# Shaping a nanobody against a Kazal-like domain

How does a protein grip a surface with hardly any charge on it? The site considered here, on a Kazal-like domain-containing protein from *Astyanax mexicanus*, consists of a loop, a short strand and one side of a helix. It offers mostly nonpolar and neutral polar side chains, along with exposed backbone. A binder must cover the greasy parts without leaving buried polar groups short of hydrogen-bond partners.

Target sequence: MCLLLTFSVDAEDKSRLYRRPACGDMSMNHACPLNYSPVCGNDGVTYPNECALCVHRLHTNSDVLIVKEGGC

Starting nanobody: QVQLVESGGGLVQAGGSLRLSCAASGLTGSPNTMGWFRQAPGKEREFVAAISSSGGTNYADSVKGRFTISRDNSKNTQYLQMNSLKPEDTAVYYCAAQLFVPSRGPRYKLYWGQGTQVTVSS

Backbone model:
């Protein structure tokens, strides 16, 4: 019996459920404004603001998403 | 314990210059971002300038071309050169630093100084 290849998305892929940060055309050496509006990344890190998360994505070449507003 | 101490504030006439300093002590690592905020009477605290560990800078539109931020990583000190000062620049200036804290609950933590008064008379 060949099962149809209509497999659901891997349960580990939550990219559709989390918010994608608005990073724009940020450069690798961007200096974020130091405001405190924390966001929780899906990497378990609390970022002091969305800009800081964006810089992390650039520096690590990662696709960290925002799980929620506020700290983890 | 981490402390940030501002200095260099004071009274200056419009068109003048001031240089603020912020020395950090008690750090467990080098800050990845340092910067300045200000708060004028009756207004919300607003961003002024930031400098990354790689030397990249960011300025509020209201200070671009007049203010220059720099840092000396060997002393954990940052500076704000303020030129062509206007009465609208009158505020308490707060220095800030961002460090990564890798312990339980890894996070980027912001530290603040107590502020230094800058008054620009017309």

Residues are numbered sequentially along each chain, not by an antibody scheme. All structures and outcomes come from computer prediction rather than measurement.

At the outset, the nanobody's CDR3 runs along the target strand at V45 and T46. Its CDR2 hydrogen-bonds to the backbone of target N29 and A31, while framework residues F37 and F47 cover target P33 to N35. Every swap is made in the nanobody, and each mutant is built on and compared with the template, meaning the best design so far.

## 1. T33S

T33, in CDR1, rests against target L34. Replacing it with serine is predicted to be neutral, so the template stays. Serine only grazes target C32 and L34, but binder A50 now meets L34, which may compensate for the missing methyl group.

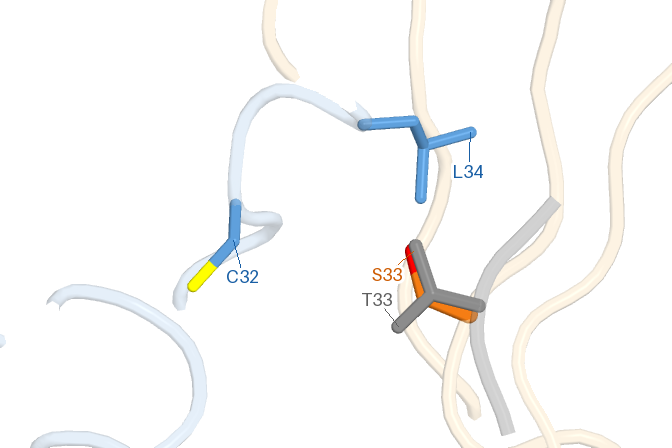
T33S near target C32 and L34, with the old side chain in gray, the new one in orange and target residues in blue. Each close-up shows one of several predicted models, with close polar atoms joined by dashes; some don't hold up in repeat predictions, and the text doesn't count them.

## 2. G35A + G56N + Q98H

G35 in CDR1 brushes target L34, G56 in CDR2 brushes target N29 and A31, and Q98 in CDR3 lies against target P48. The mutant scores below the template and is set aside. It has no reliable modelled pose, so neither the contacts nor the responsible swap can be identified.

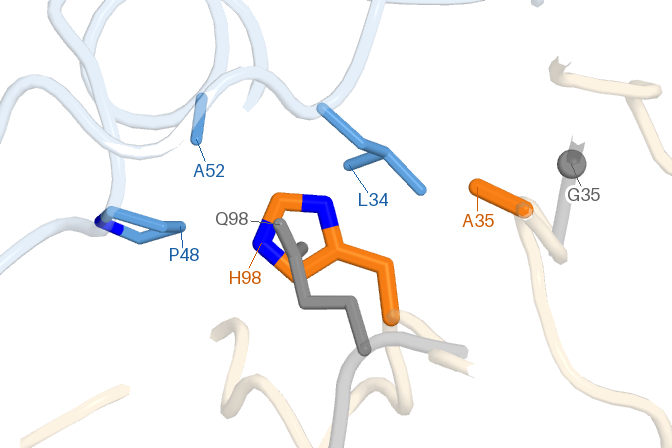
Q98H and G35A with target L34, P48 and A52.

## 3. R107W

In CDR3, R107 leans on target T46. Tryptophan here is expected to hurt, and arginine stays. The complex cannot be modelled with confidence, but a broad, rigid indole may be hard to accommodate where CDR3 meets the strand.

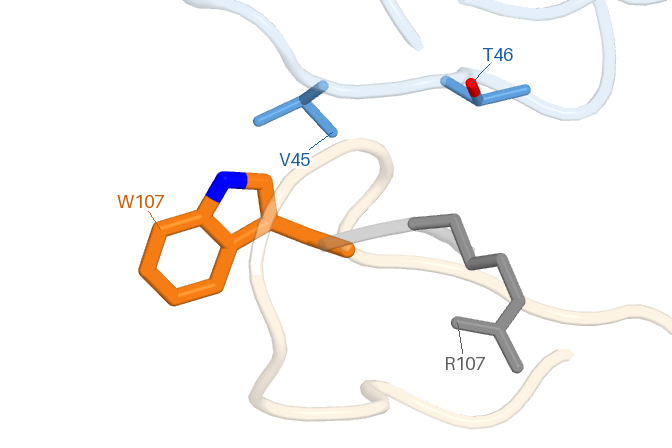
R107W laid onto the template's pose, beside target V45 and T46.

## 4. P106Y

The neighboring P106 touches target V45 and makes a backbone-to-backbone hydrogen bond with target T46. Tyrosine is predicted to weaken binding and is not adopted. No dependable pose emerges. The large ring may crowd the strand, or the loop may at this stage rely on proline's rigidity.

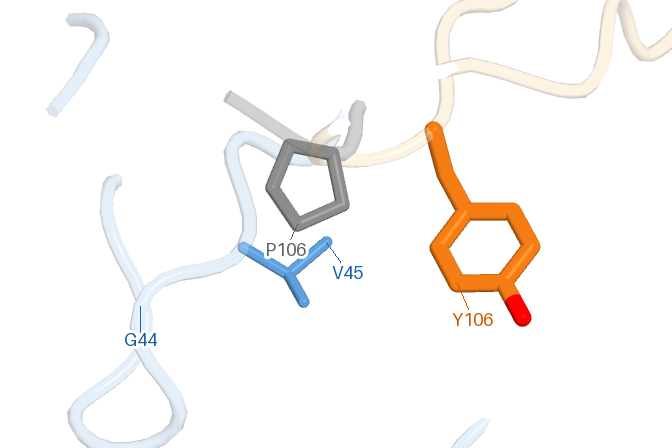
P106Y beside target G44 and V45.

## 5. R107N

This swap exchanges the arginine lying against target T46 for a short, neutral amide. The mutant scores far above the template and takes its place.

N107 hydrogen-bonds to the backbone of target T46, and CDR3 resettles. Binder F100 gains contact with target Y47 and P48, and binder P102 with target H56. Meanwhile Q98 loses its hold on target P48, and P106 gives up both of its interactions. A compact side chain probably suits this close approach to the strand better than arginine or tryptophan, though the gain may belong to the whole rearrangement.

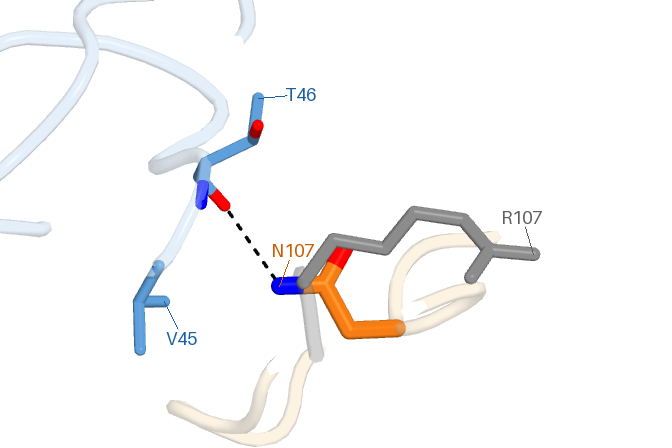
R107N with target V45 and T46.

## 6. G35D + S54L + Q98L

All three old residues make only glancing contact: G35 with target L34, S54 in CDR2 with target N29, and Q98 with target L34 and P48. Together the swaps are predicted to be beneficial, and all enter the template.

D35 lies against target P33 and L34 and hydrogen-bonds to the L34 backbone, presumably through its carboxylate. L54 covers target M28 and N29, while L98 bridges target L34 and P48. Binder A50 and P106 pick up target A31 and V45, respectively, and the contacts just gained by F100 and P102 fade. Added nonpolar coverage and a backbone anchor plausibly explain the gain, but no single swap can claim it.

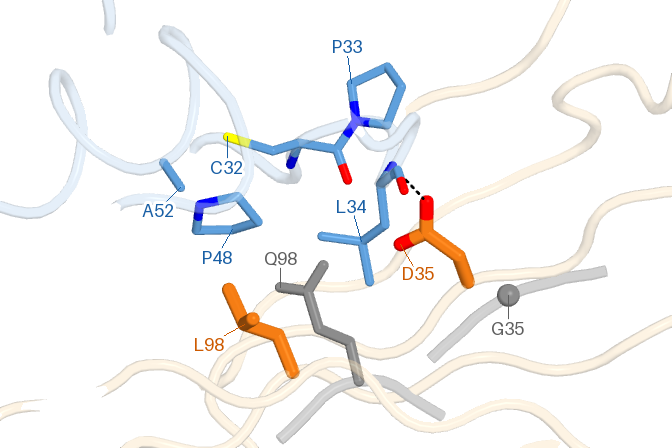
Q98L and G35D with target C32, P33, L34, P48 and A52.

## 7. M34W

The nanobody's M34, in CDR1, has no lasting contact with the target. Tryptophan is expected to help and is carried forward. It makes no lasting contact either, so the interface does not explain the result. This position usually faces the nanobody core, where a larger residue might brace its neighbors T33 and D35.

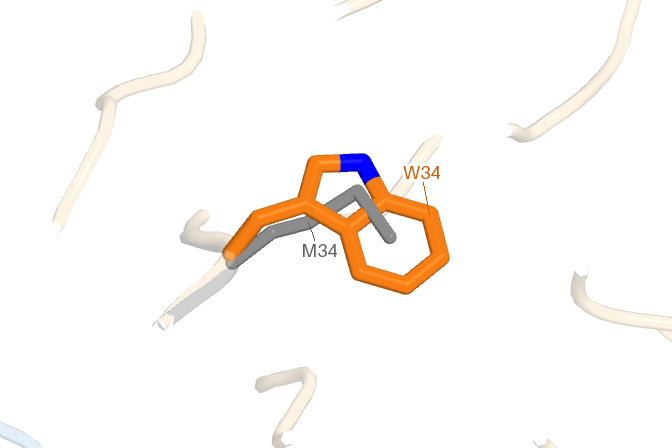
M34W, with no target residue close enough to be drawn.

## 8. A50F

A50, at the base of CDR2, sits against target A31. Phenylalanine is predicted to be strongly deleterious, and alanine remains. The mutant yields no trustworthy pose. Where two alanines meet closely, there is probably no room for an aromatic ring.

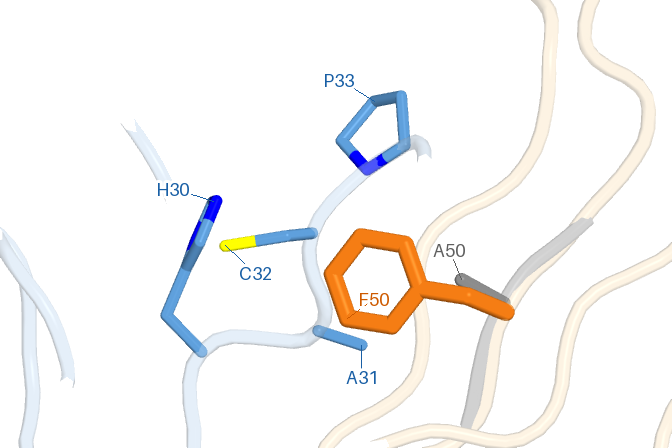
A50F laid onto the template's pose, beside target H30, A31, C32 and P33.

## 9. A97G + F100I + N107P

In the current CDR3, A97 grazes target L34, F100 grazes target H56, and N107 no longer has a steady partner. This mutant scores far below the template and is dropped.

G97 still grazes target L34, I100 has no steady contact, and P107 takes over target V45 from P106. Such modest changes do not explain so large a loss. Glycine might loosen the base of CDR3, or adjacent prolines might overconstrain the loop.

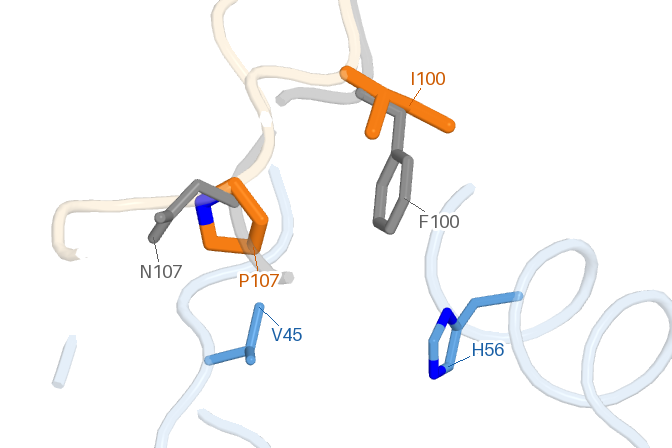
N107P and F100I with target V45 and H56.

## 10. L98F

L98 spans target L34 and P48. Enlarging it to phenylalanine is expected to hurt badly, so leucine stays. F98 keeps both contacts and even reaches target A52. More contact need not mean a better fit: the flat, rigid ring may strain a space that leucine fills comfortably.

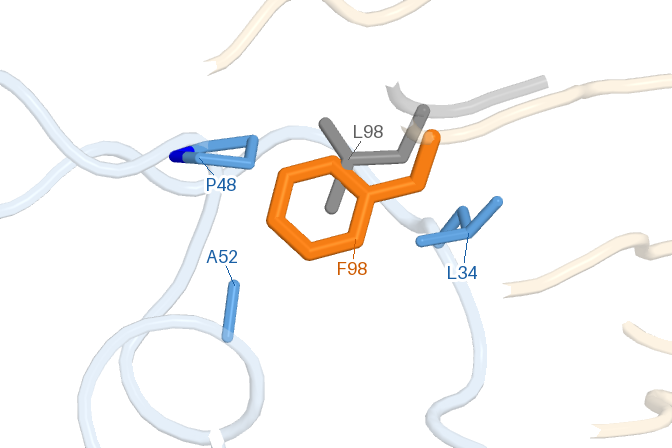
L98F with target L34, P48 and A52.

## 11. D35M + P106W + L110M

D35 touches target P33 and L34 and bonds to the L34 backbone. In CDR3, P106 meets target V45 and H56, and L110 meets target L34 and Y36. The combination is predicted to weaken binding greatly and is discarded. No pose can be assigned with confidence. Losing the carboxylate and adding bulk beside the strand are both plausible causes.

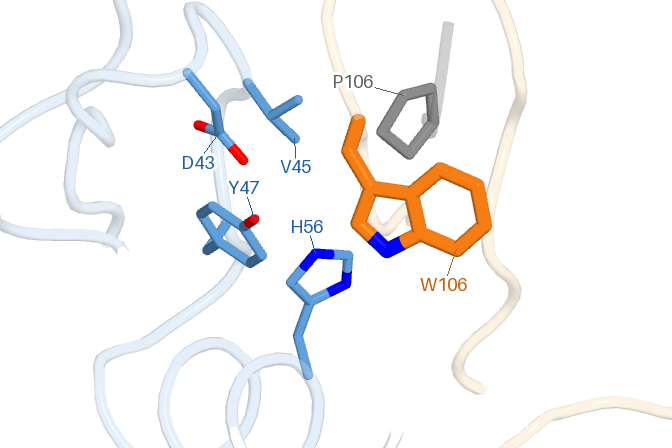
P106W laid onto the template's pose, with target D43, V45, Y47 and H56.

## 12. F100I + P106E + N107P

Here F100 skims target H56, P106 rests on target V45 and H56, and N107 lacks a steady contact. The mutant scores above the template and replaces it.

I100 has no steady contact, E106 just reaches target T46, and P107 covers target V45. Binder G105 gains a backbone-to-backbone hydrogen bond with target T46, while binder Y108 loses a hydrogen bond to target H56. Moving the proline one step along seems to let the loop pair with the strand again. Mutant 9 shares F100I and N107P, so the contrast lies in omitting A97G, adding P106E, or both.

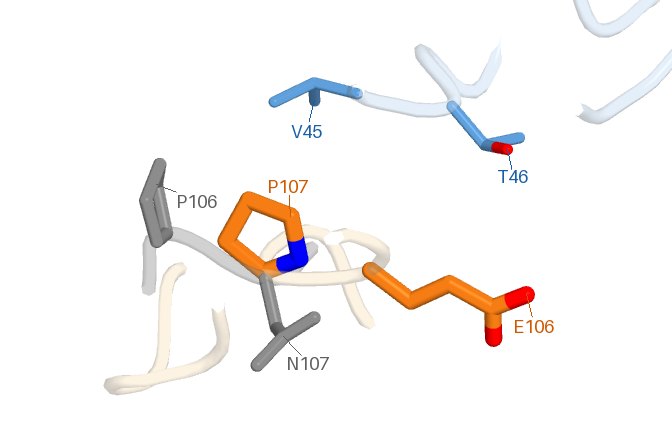
P106E and N107P with target V45 and T46, the old binder laid onto the new pose.

## 13. D35M

This time the aspartate that contacts target P33 and L34 is changed alone. Methionine is predicted to be strongly deleterious, and D35 is retained. No reliable pose is found. Methionine is longer and cannot reproduce the carboxylate's hydrogen bond to the target L34 backbone, which suggests that greasiness is no substitute here. This swap alone could account for the outcome of mutant 11.

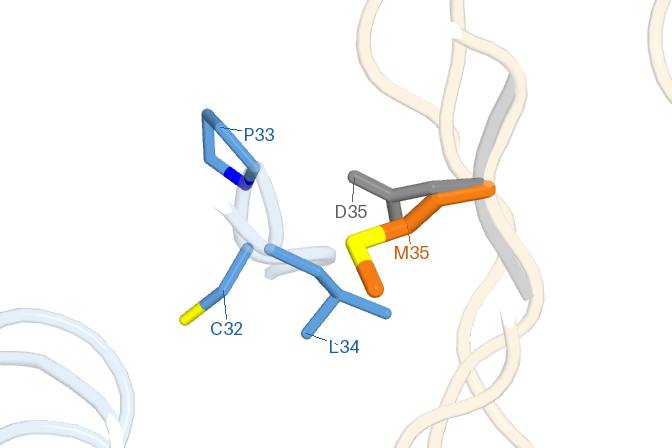
D35M laid onto the template's pose, with target C32, P33 and L34.

## 14. D35E + L98K + Y108H

D35 holds target P33 and L34, L98 bridges target L34 and P48, and Y108 in CDR3 lies across target V45, Y47 and P48. The mutant scores far below the template, which stands. Its pose is uncertain, and blame cannot be divided. Glutamate may overshoot the backbone partner, lysine brings charge to a nonpolar patch, and histidine offers less surface than tyrosine.

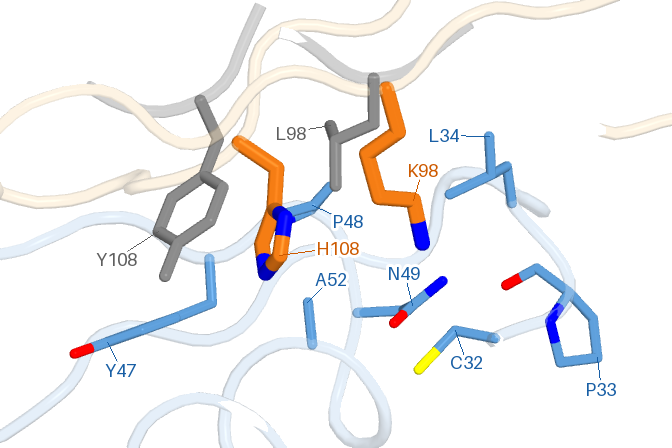
Y108H and L98K laid onto the template's pose, with target residues including L34, Y47 and P48.

## 15. G56A + R104Y + P107L

G56 lightly touches target N29 and A31. In CDR3, R104 skims target V45 and P107 sits firmly against it. These swaps are expected to hurt considerably, and none is kept.

A56 now presses on target N29, but neither Y104 nor L107 holds a steady contact. Losing proline's constraint may let CDR3 slip away from target V45, although the other swaps could contribute.

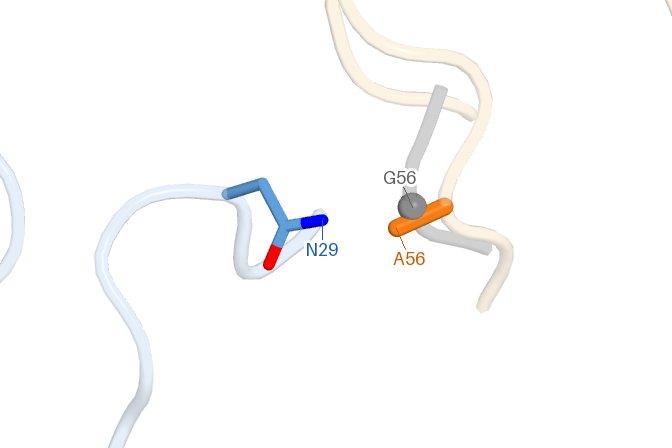
G56A beside target N29.

## 16. I51E + L54F + Y108R

In CDR2, I51 grazes target A31 and L54 covers target M28 and N29, while Y108 spans target V45, Y47 and P48. The set is predicted to weaken binding sharply and is left behind.

E51 still grazes target A31, and F54 extends its contacts to target H59. R108 keeps only target V45, and the strand interactions of binder G105 and P107 disappear. The tyrosine may support that whole stretch of CDR3, though a charge at the normally inward-facing position 51 could also be costly.

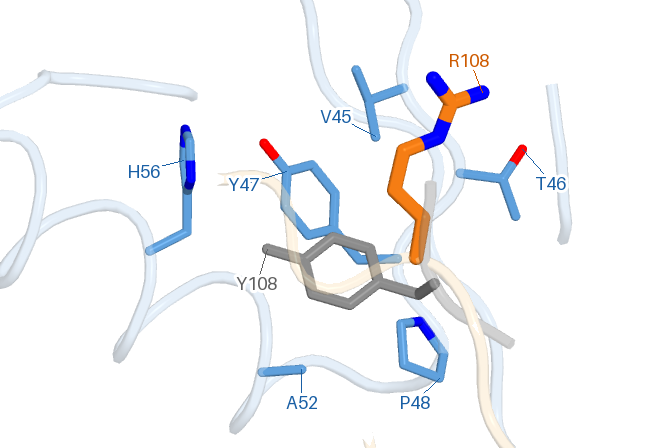
Y108R with target V45, T46, Y47, P48, A52 and H56.

## 17. T33S + D35P + G56L

T33 rests on target L34, D35 bonds to that residue's backbone and touches target P33, and G56 brushes target N29 and A31. The mutant scores far below the template, which is unchanged.

The nanobody adopts a different pose: S33 grazes target H56 and T60, P35 grazes target H59, and L56 has no steady partner. Because T33S alone was neutral in the starting design, suspicion falls on the lost aspartate, the bulk at binder position 56, or both.

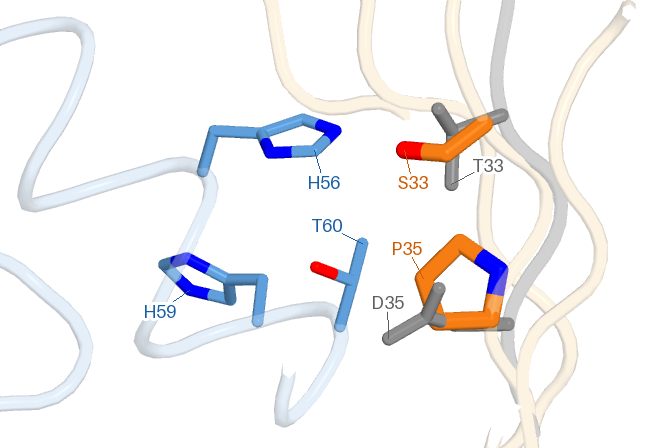
D35P and T33S with target H56, H59 and T60, the old binder laid onto the new pose.

## What this target wants from a binder

The best design is mutant 12, which carries M34W + G35D + S54L + Q98L + F100I + P106E + R107P relative to the start. It scores far above the starting nanobody, and its interface is predicted with confidence.

Final sequence: QVQLVESGGGLVQAGGSLRLSCAASGLTGSPNTWDWFRQAPGKEREFVAAISSLGGTNYADSVKGRFTISRDNSKNTQYLQMNSLKPEDTAVYYCAALLIVPSRGEPYKLYWGQGTQVTVSS

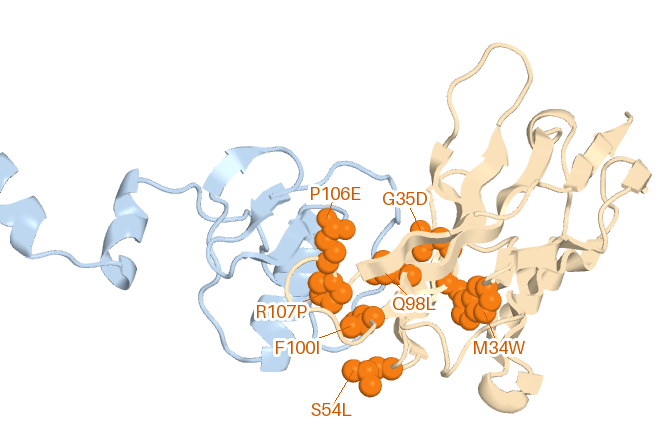
The final complex, with the target in pale blue, the binder in pale orange and side chains that differ from the start as orange spheres.

The predictions favor enclosing target L34 with binder T33, F37, L98 and L110, while F47 covers target P33. Within this largely nonpolar cradle, binder position 35 calls for a short hydrogen-bond acceptor, aspartate, facing the target backbone. Position 98 suits an aliphatic leucine, and tryptophan at binder position 34 appears to help indirectly.

Along the target loop, the favored CDR2 keeps a small A50, uses S52 and N58 for hydrogen bonds to the target backbone, and lays L54 on target M28 and N29. Along the strand, the favored CDR3 pairs the G105 backbone with target T46, sets a compact P107 on target V45, and spreads aromatic Y108 over target V45, Y47 and P48.

The predictions argue against aromatic bulk at binder positions 50, 98, 106 and 107, and against methionine in place of D35. Combinations that replace Y108 or G56 also fare poorly, though those swaps are never isolated. Overall, the models favor closely fitted side chains and hydrogen bonds to the target backbone over added size.